# Fitting a minibinder to riboflavin synthase

This site on riboflavin synthase, from Pseudomonadota, posed a mixed chemical problem. A binder had to cover a helical surface of leucine, isoleucine and tyrosine, accommodate the charges alongside it, and meet the polar backbone of a neighbouring loop.

Target sequence: MFSGIIKGVGKIIECSDVGDDRRLNIEHKGLDMSFLNPGDSVAVNGACLTVVESKAEYFTVDVSIETLTKTTLGDWQLGNAVNLENALRLGDSLDGHFVTGHVDGVGHIESLSESGRSTVLRIRTNEKVAPFLAQKGSVAVDGVSLTVNEVENSLFHVNIIPHTRENTVIDGYALGTAVNIEVDLIARYLERLYRYENNTKGIDINLLKKYGYTS

Starting binder, 68 residues in three helices: RFKFEILLEFAEEALEKGLTPREAYENYVKFVHEHPEEIKDKMTLKELLEYISKLEKAIEELEERAKQ

Predicted complex (target, then binder):
Amino acid sequence: MFSGIIKGVGKIIECSDVGDDRRLNIEHKGLDMSFLNPGDSVAVNGACLTVVESKAEYFTVDVSIETLTKTTLGDWQLGNAVNLENALRLGDSLDGHFVTGHVDGVGHIESLSESGRSTVLRIRTNEKVAPFLAQKGSVAVDGVSLTVNEVENSLFHVNIIPHTRENTVIDGYALGTAVNIEVDLIARYLERLYRYENNTKGIDINLLKKYGYTS
Amino acid sequence: RFKFEILLEFAEEALEKGLTPREAYENYVKFVHEHPEEIKDKMTLKELLEYISKLEKAIEELEERAKQ
Repeated sequence: MFSGIIKGVGKIIECSDVGDDRRLNIEHKGLDMSFLNPGDSVAVNGACLTVVESKAEYFTVDVSIETLTKTTLGDWQLGNAVNLENALRLGDSLDGHFVTGHVDGVGHIESLSESGRSTVLRIRTNEKVAPFLAQKGSVAVDGVSLTVNEVENSLFHVNIIPHTRENTVIDGYALGTAVNIEVDLIARYLERLYRYENNTKGIDINLLKKYGYTS
Repeated sequence: RFKFEILLEFAEEALEKGLTPREAYENYVKFVHEHPEEIKDKMTLKELLEYISKLEKAIEELEERAKQ
């Protein structure tokens, strides 16, 4: 579980194959090294990966073929910059958006423009992702927690303040850049709860109240 | 209340009104933005995982009933 606040920008410094999987060495200058032990989780452009080996200046992950095919990780090359976030601890506080590190799909930058000091990104998604996006809702783009300003079919846009652009891989975005997208966990749970409406409406409402009441 | 605590109220509304999942999420987001005094801003990861566990148990029971 992650906050969607990037802790550092790393760089791919080695890329090799291990069977069908891919092994990456990622330079991590700017990340707290106390969180990068073998077996720890790290988000890399919003994809949750497990540290296999950790050294003073880099850590190693193995990436499954499933992750390579479902994310932008399949296209990464030496020298690519990546967003890094170490996993949250149980006592860590969260203030609104939760990032699981399970990427829902890949989007593409369709346009970039300036709006005052902010950058407006318009990002093209697909029919599997778009239903879970809403105006003023939350989305993670390459692991960055952002507020959705507008949704038009499979297209959404976000405003990027200078601090976020300068401290993430967003500063390097261009037309056609592929990005990892994770939708809001709340949207996913609302859909799961909703799909039982027709056969269990009265009973389901009482059951939901039984498990959901805490005030 | 935490954000996950009010989720069930919006699921209930969606069931009553025949809303799509997107419409339910939009109503949830609008409420959170318009009524910040009713929502606790901070939750620890431990508290979040406890609420997710309760939610998953409720969903599992709904899934079992739907098979009947």

Nothing was measured, and all structures and effects on binding were predicted by a model. Each mutant was compared with its parent, the best design up to that point. Residues below belong to the binder unless assigned to the target.

## The hydrophobic face and its charged rim

The first mutant was L7W/T44S/L45Y/A58F. L7 had rested on target I186, Y189 and L190, T44 on target G91, L45 on target M1 and L88 to L90, and A58 on target Y211. In the model, the combination appeared to compromise binding severely. The aromatic replacements kept the old partners, but S44 left target G91, and K46 lost its backbone hydrogen bond to target L90. Added bulk may have disturbed the loop pairing, though no mutation was isolated.

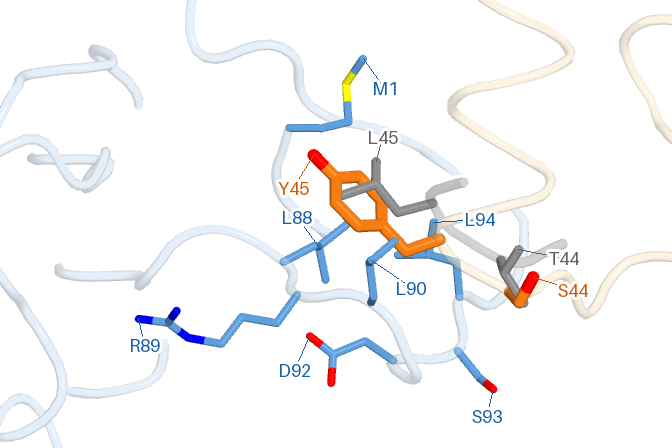
L45Y/T44S beside target M1, L88, R89 and L90, with old side chains gray, new ones orange and target residues blue. In every panel, a dashed line is a polar contact in that particular model; only those that persist from model to model count as bonds in the text.

L15K/R22E changed a leucine touching target E197 and an arginine hydrogen-bonded to the backbone of target L133. Neither parent nor mutant was predicted to be the better binder, so the parent stayed. K15 formed a salt bridge with target E197, while E22 lost the hydrogen bond and leaned on target P131. The effects may have cancelled, or both been small.

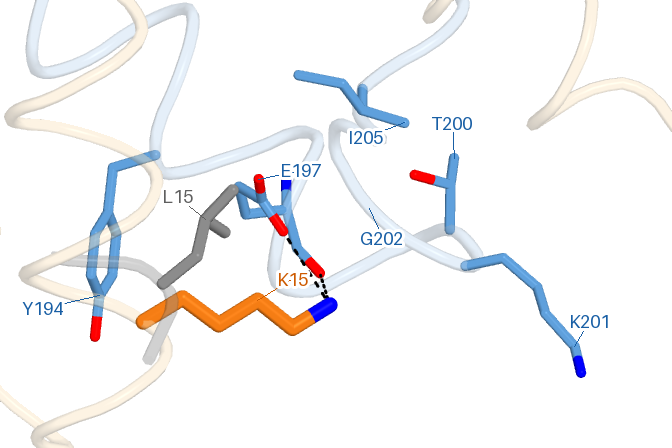
L15K near target Y194, E197 and G202.

E63I replaced a glutamate that had salt-bridged target R192 and hydrogen-bonded to target Y196. Predicted affinity fell sharply. Isoleucine kept only the packing against target Y196, suggesting that in this pose an acid suited the arginine's surroundings better than a hydrocarbon did.

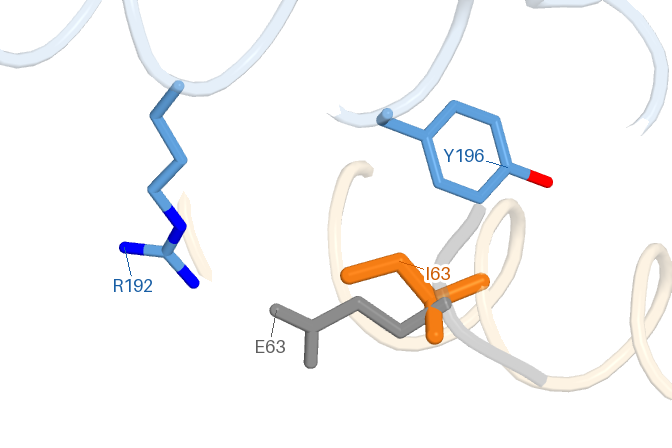
E63I beside target R192 and Y196.

In K54R/I59S, the lysine had grazed target Y211 and the isoleucine had nestled among target Y189, R192 and L193. Introducing the pair was expected to lower binding. R54 bonded to the backbone of target Y211, but S59 touched only target Y196. The lost hydrophobic packing probably outweighed the new bond.

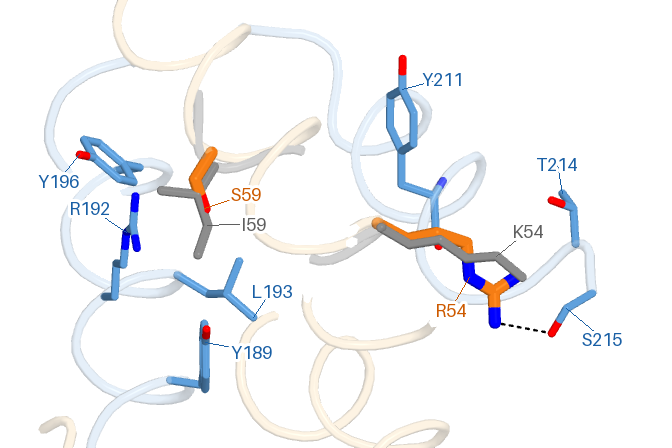
K54R/I59S with target Y189, R192, L193 and Y211.

T20W/L45H/I59D/E63I altered a threonine skimming target Y194, along with the residues facing target M1 and L88 (L45), target L193 (I59) and target R192 (E63). The calculation indicated greatly weakened binding. The mutant could not be placed reliably, so its contacts were unknown. Polar groups at hydrophobic positions 45 and 59 plausibly added to the cost of E63I.

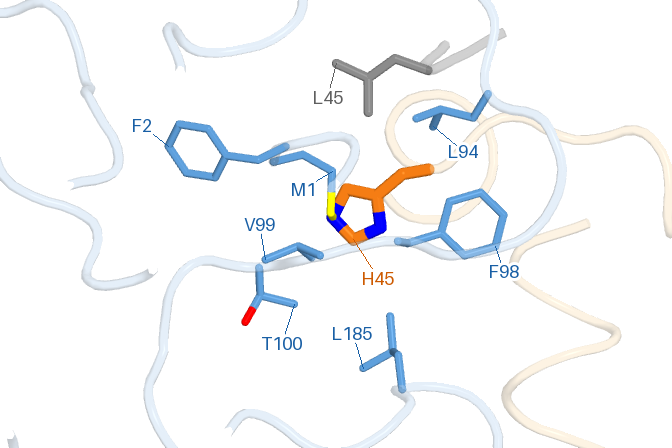
L45H, laid onto the parent's pose, near target M1, L94 and F98.

## Along the binder's loop and outer helices

D41S changed a loop aspartate that had only brushed target L94, D95 and G96. The model favored neither design, and the parent was retained. Serine hydrogen-bonded to target D95, but such peripheral bonds compete with water and may yield little.

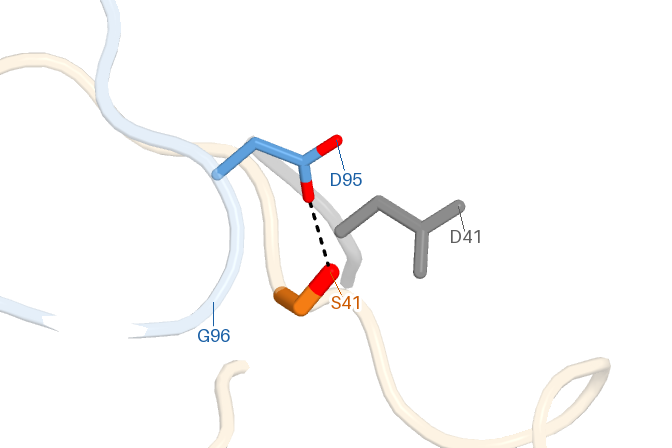
D41S beside target D95 and G96.

Before L55S/E61S, L55 had lain against target Y189, and E61 had touched target L207 and hydrogen-bonded to target Y211. Predicted affinity dropped steeply. S55 and S61 scarcely reached target Y213 and Y211, respectively. Serine was probably too short to fill these places, and it also supports helices less well.

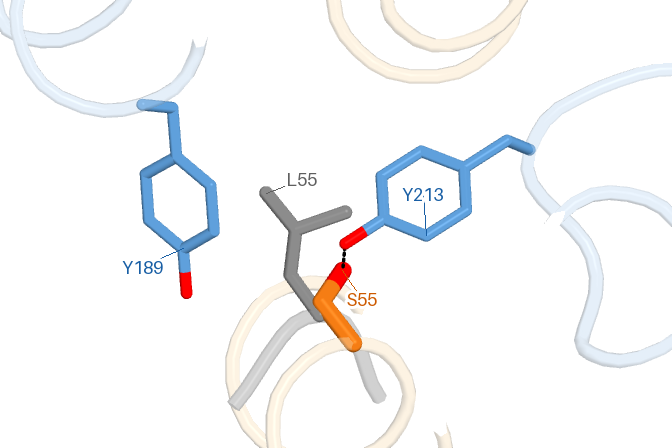
L55S with target Y189 and Y213.

K3L/L7V/E63L/R65V involved K3 on target G96, L7 on the target's hydrophobic helix, E63 at target R192, and R65 loosely near target D204. Introducing them was computed to lower binding greatly. L3 reached target F98, but V7 lost target Y189, L63 lost the salt bridge, and V65 had no lasting partner. The result resembled E63I, although any of the mutations could have contributed.

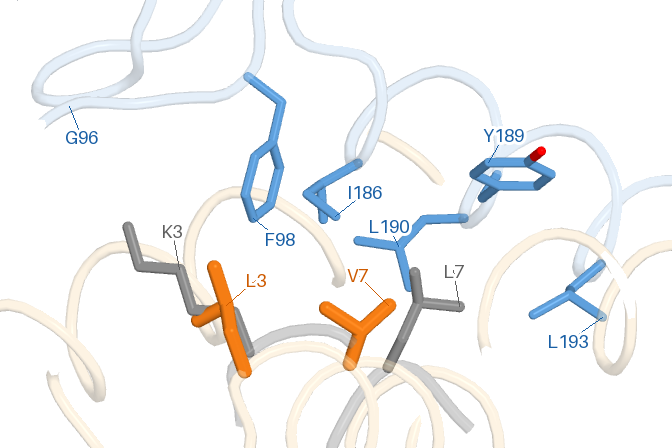
K3L/L7V near target G96, F98, I186 and Y189.

K3Q/E5P/A58G/E61K changed the lysine on target G96, a glutamate grazing target S215, and A58 and E61 at target Y211. Modelled binding appeared to suffer badly. Q3 disengaged, P5 and G58 made only glancing contacts, and K61 touched target Y211 without the hydrogen bond. Proline and glycine both destabilize helices, so the binder's own fold may have weakened.

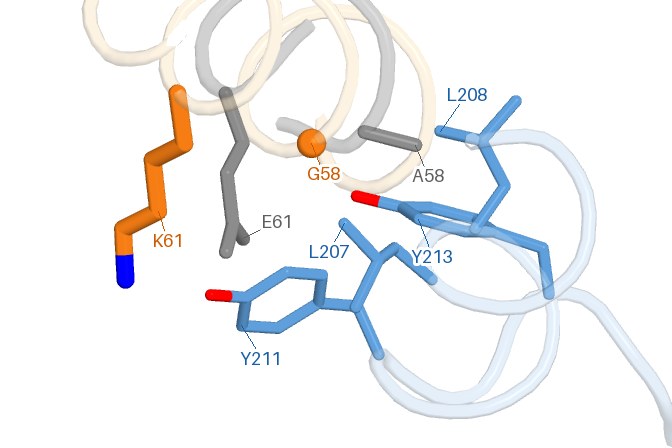
A58G/E61K beside target L207, L208, Y211 and Y213.

## Around the binder's middle helix

R22K exchanged the arginine bonded to the backbone of target L133 for another cation. Neither version was the better predicted binder, and the parent stayed. Lysine merely skimmed target A130, P131 and L133, suggesting that the hydrogen bond had been dispensable.

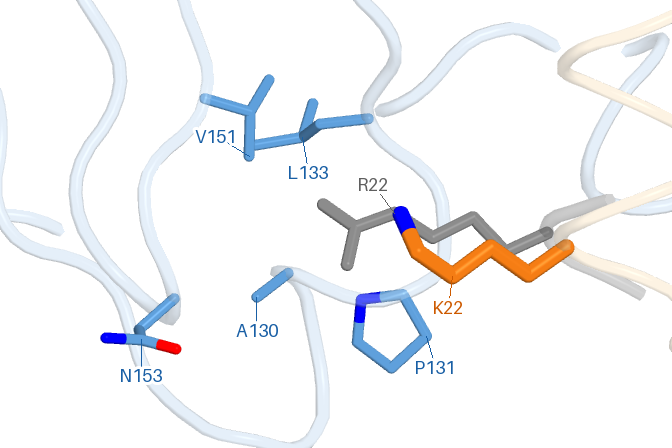
R22K near target A130, P131 and L133.

In A14K/R22I/Y25D/K46T, A14 had touched target Y194, while R22 and K46 had bonded to the backbone at target L133 and L90. Y25 had sat among target A134, G137, I186, A187 and L190, hydrogen-bonding to target S138 and D184. Predicted affinity plunged. No trustworthy pose emerged to explain this, though D25 might have been repelled by target D184.

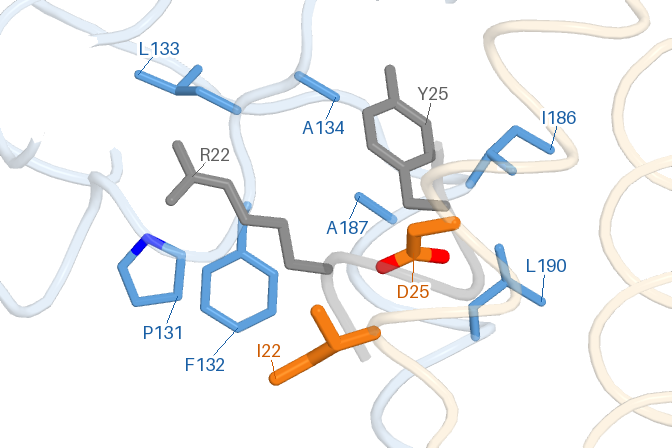
R22I/Y25D, laid onto the parent's pose, near target L133, A134, I186 and L190.

L15K/L19Q/R22E/V29I revisited the residues at target E197 and L133, adding L19, whose backbone bonded to target Y194, and V29, which touched target K136 and G137. Introducing the set was predicted to lower binding. Q19 and I29 kept those contacts, E22 moved to target P131, and K15 met target E197 without a salt bridge. Since L15K/R22E had been neutral, the additions or their interplay with that pair seemed responsible, but the contacts did not show how.

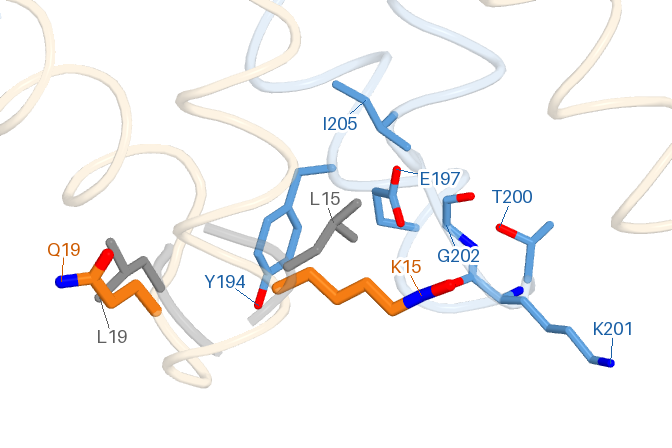
L15K/L19Q beside target Y194, E197 and G202.

Y28R replaced a ring lying against target I186. In the model, this appeared to damage binding severely, and no dependable pose remained. Placing a charge against a hydrophobic surface was a likely cause.

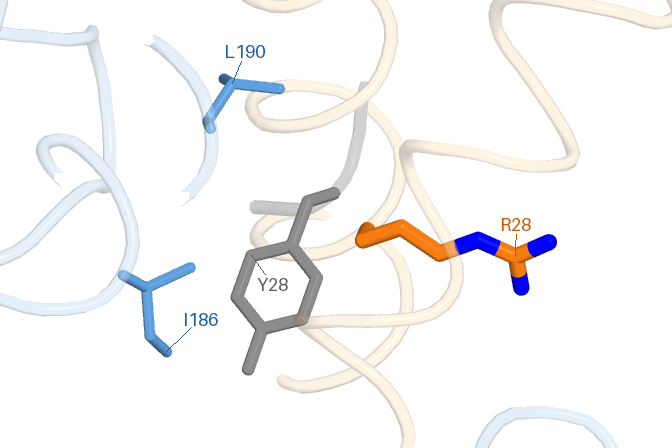
Y28R with target I186 and L190.

## Around target R192, L193 and Y196

E63D shortened the acid that had engaged target R192 and Y196. The prediction preferred neither design, so the parent remained. D63 held no stable target contact, implying that the salt bridge itself was unnecessary. E63I may instead have suffered from losing negative charge or polarity.

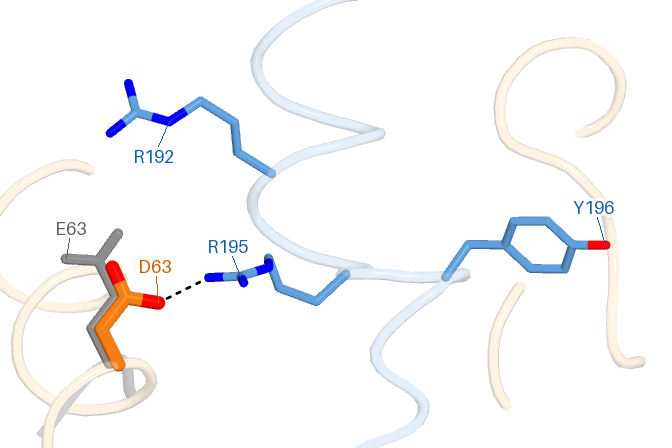
E63D near target R192, R195 and Y196.

Y25A removed the ring that had packed between target A134 and L190 and hydrogen-bonded to target S138 and D184. Predicted affinity went up, and this mutant became the parent. The binder shifted, bringing A25 onto target L193 and Y194, P21 onto target L193 and Y196, and R22 from target L133 to target Y194. The small side chain apparently permitted a better seating, even though tyrosine had looked richly connected.

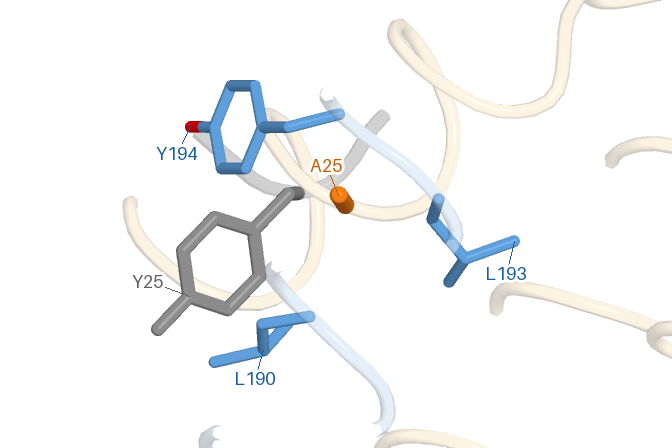
Y25A, with the old binder laid onto the new pose, beside target L190, L193 and Y194.

## Between the target's helix and loop

V29I/D41S/M43P/E63I was made in the shifted parent. There, V29 had touched target L190, D41 had grazed target L94 and G96, M43 had paired backbones with target L94, and E63 had salt-bridged target R192. Introducing the set was predicted to raise binding, and it was carried forward. I29 extended to target Y211 and Y213, S41 disengaged, P43 kept the backbone bond, and I63 lay against target R192 and Y196. R22 also gained a backbone bond to target L193. Either the new pose tolerated the previously harmful E63I or the other mutations outweighed it, and none could be credited alone.

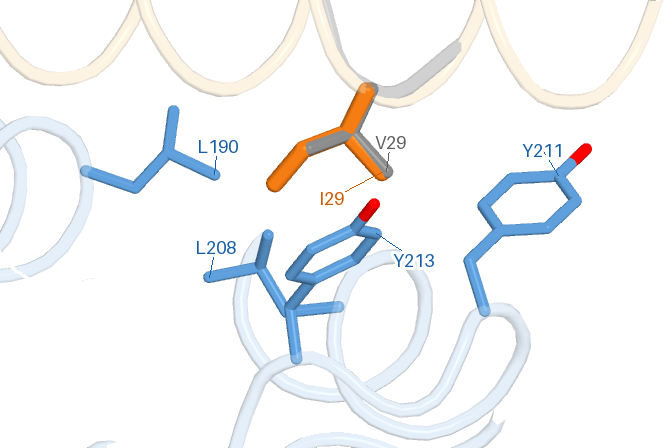
V29I, with the old binder laid onto the new pose, near target L190, Y211 and Y213.

E37D/L48A changed a loop glutamate with no lasting target partner and a leucine resting on target L94 and F98. In the model, the pair appeared to boost binding, and both were kept. D37 stayed clear of the target, and A48 hardly reached the leucine's partners. However, F4 regained target F98, P43 settled on target L94 as L45 left it, and E60 salt-bridged target R192. Removing bulk may have let neighbours fit more closely, although L48A was never tried alone.

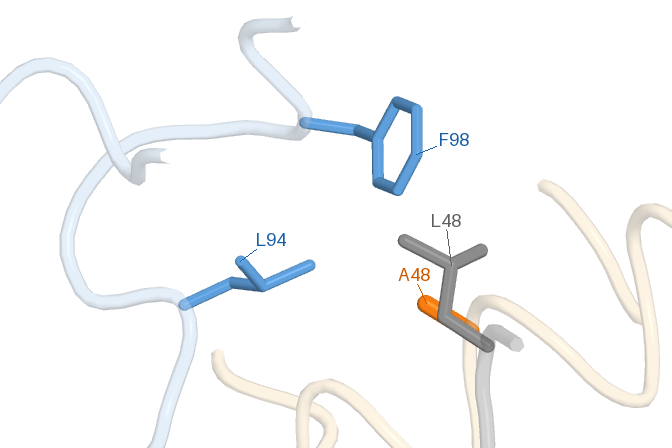
L48A beside target L94 and F98.

## The whole interface

The best design overall carried Y25A/V29I/E37D/D41S/M43P/L48A/E63I. It was predicted to bind far better than the start, with a confidently modelled interface.

Final sequence: RFKFEILLEFAEEALEKGLTPREAAENYIKFVHEHPDEIKSKPTLKEALEYISKLEKAIEELIERAKQ

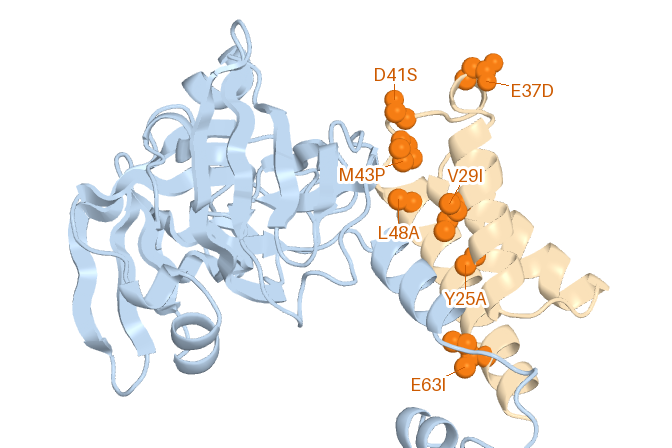
The final complex, with the target pale blue, the binder pale orange and side chains that differ from the start as orange spheres.

The predictions favored hydrophobic cover for target F98 and the target helix from L185 to L193, supplied by the binder's aromatic F4 and Y28 and aliphatic L7, I29, L49, I52, L55 and I59. Along the target loop, L45 provided packing while the backbones of P43, L45 and K46 provided hydrogen bonds. At the rim, acidic E56 and E60 met target R192, and basic R22 met target E197.

The model also favored alanine at binder position 25 and, alongside E37D, at 48. It disfavored arginine at 28, along with combinations that put polar residues at 55 or 59, bulky rings at 7 and 45, or proline and glycine within helices. Position 63 depended on context: an acid was preferred in the original pose, and isoleucine was accepted only with other mutations after the binder had shifted.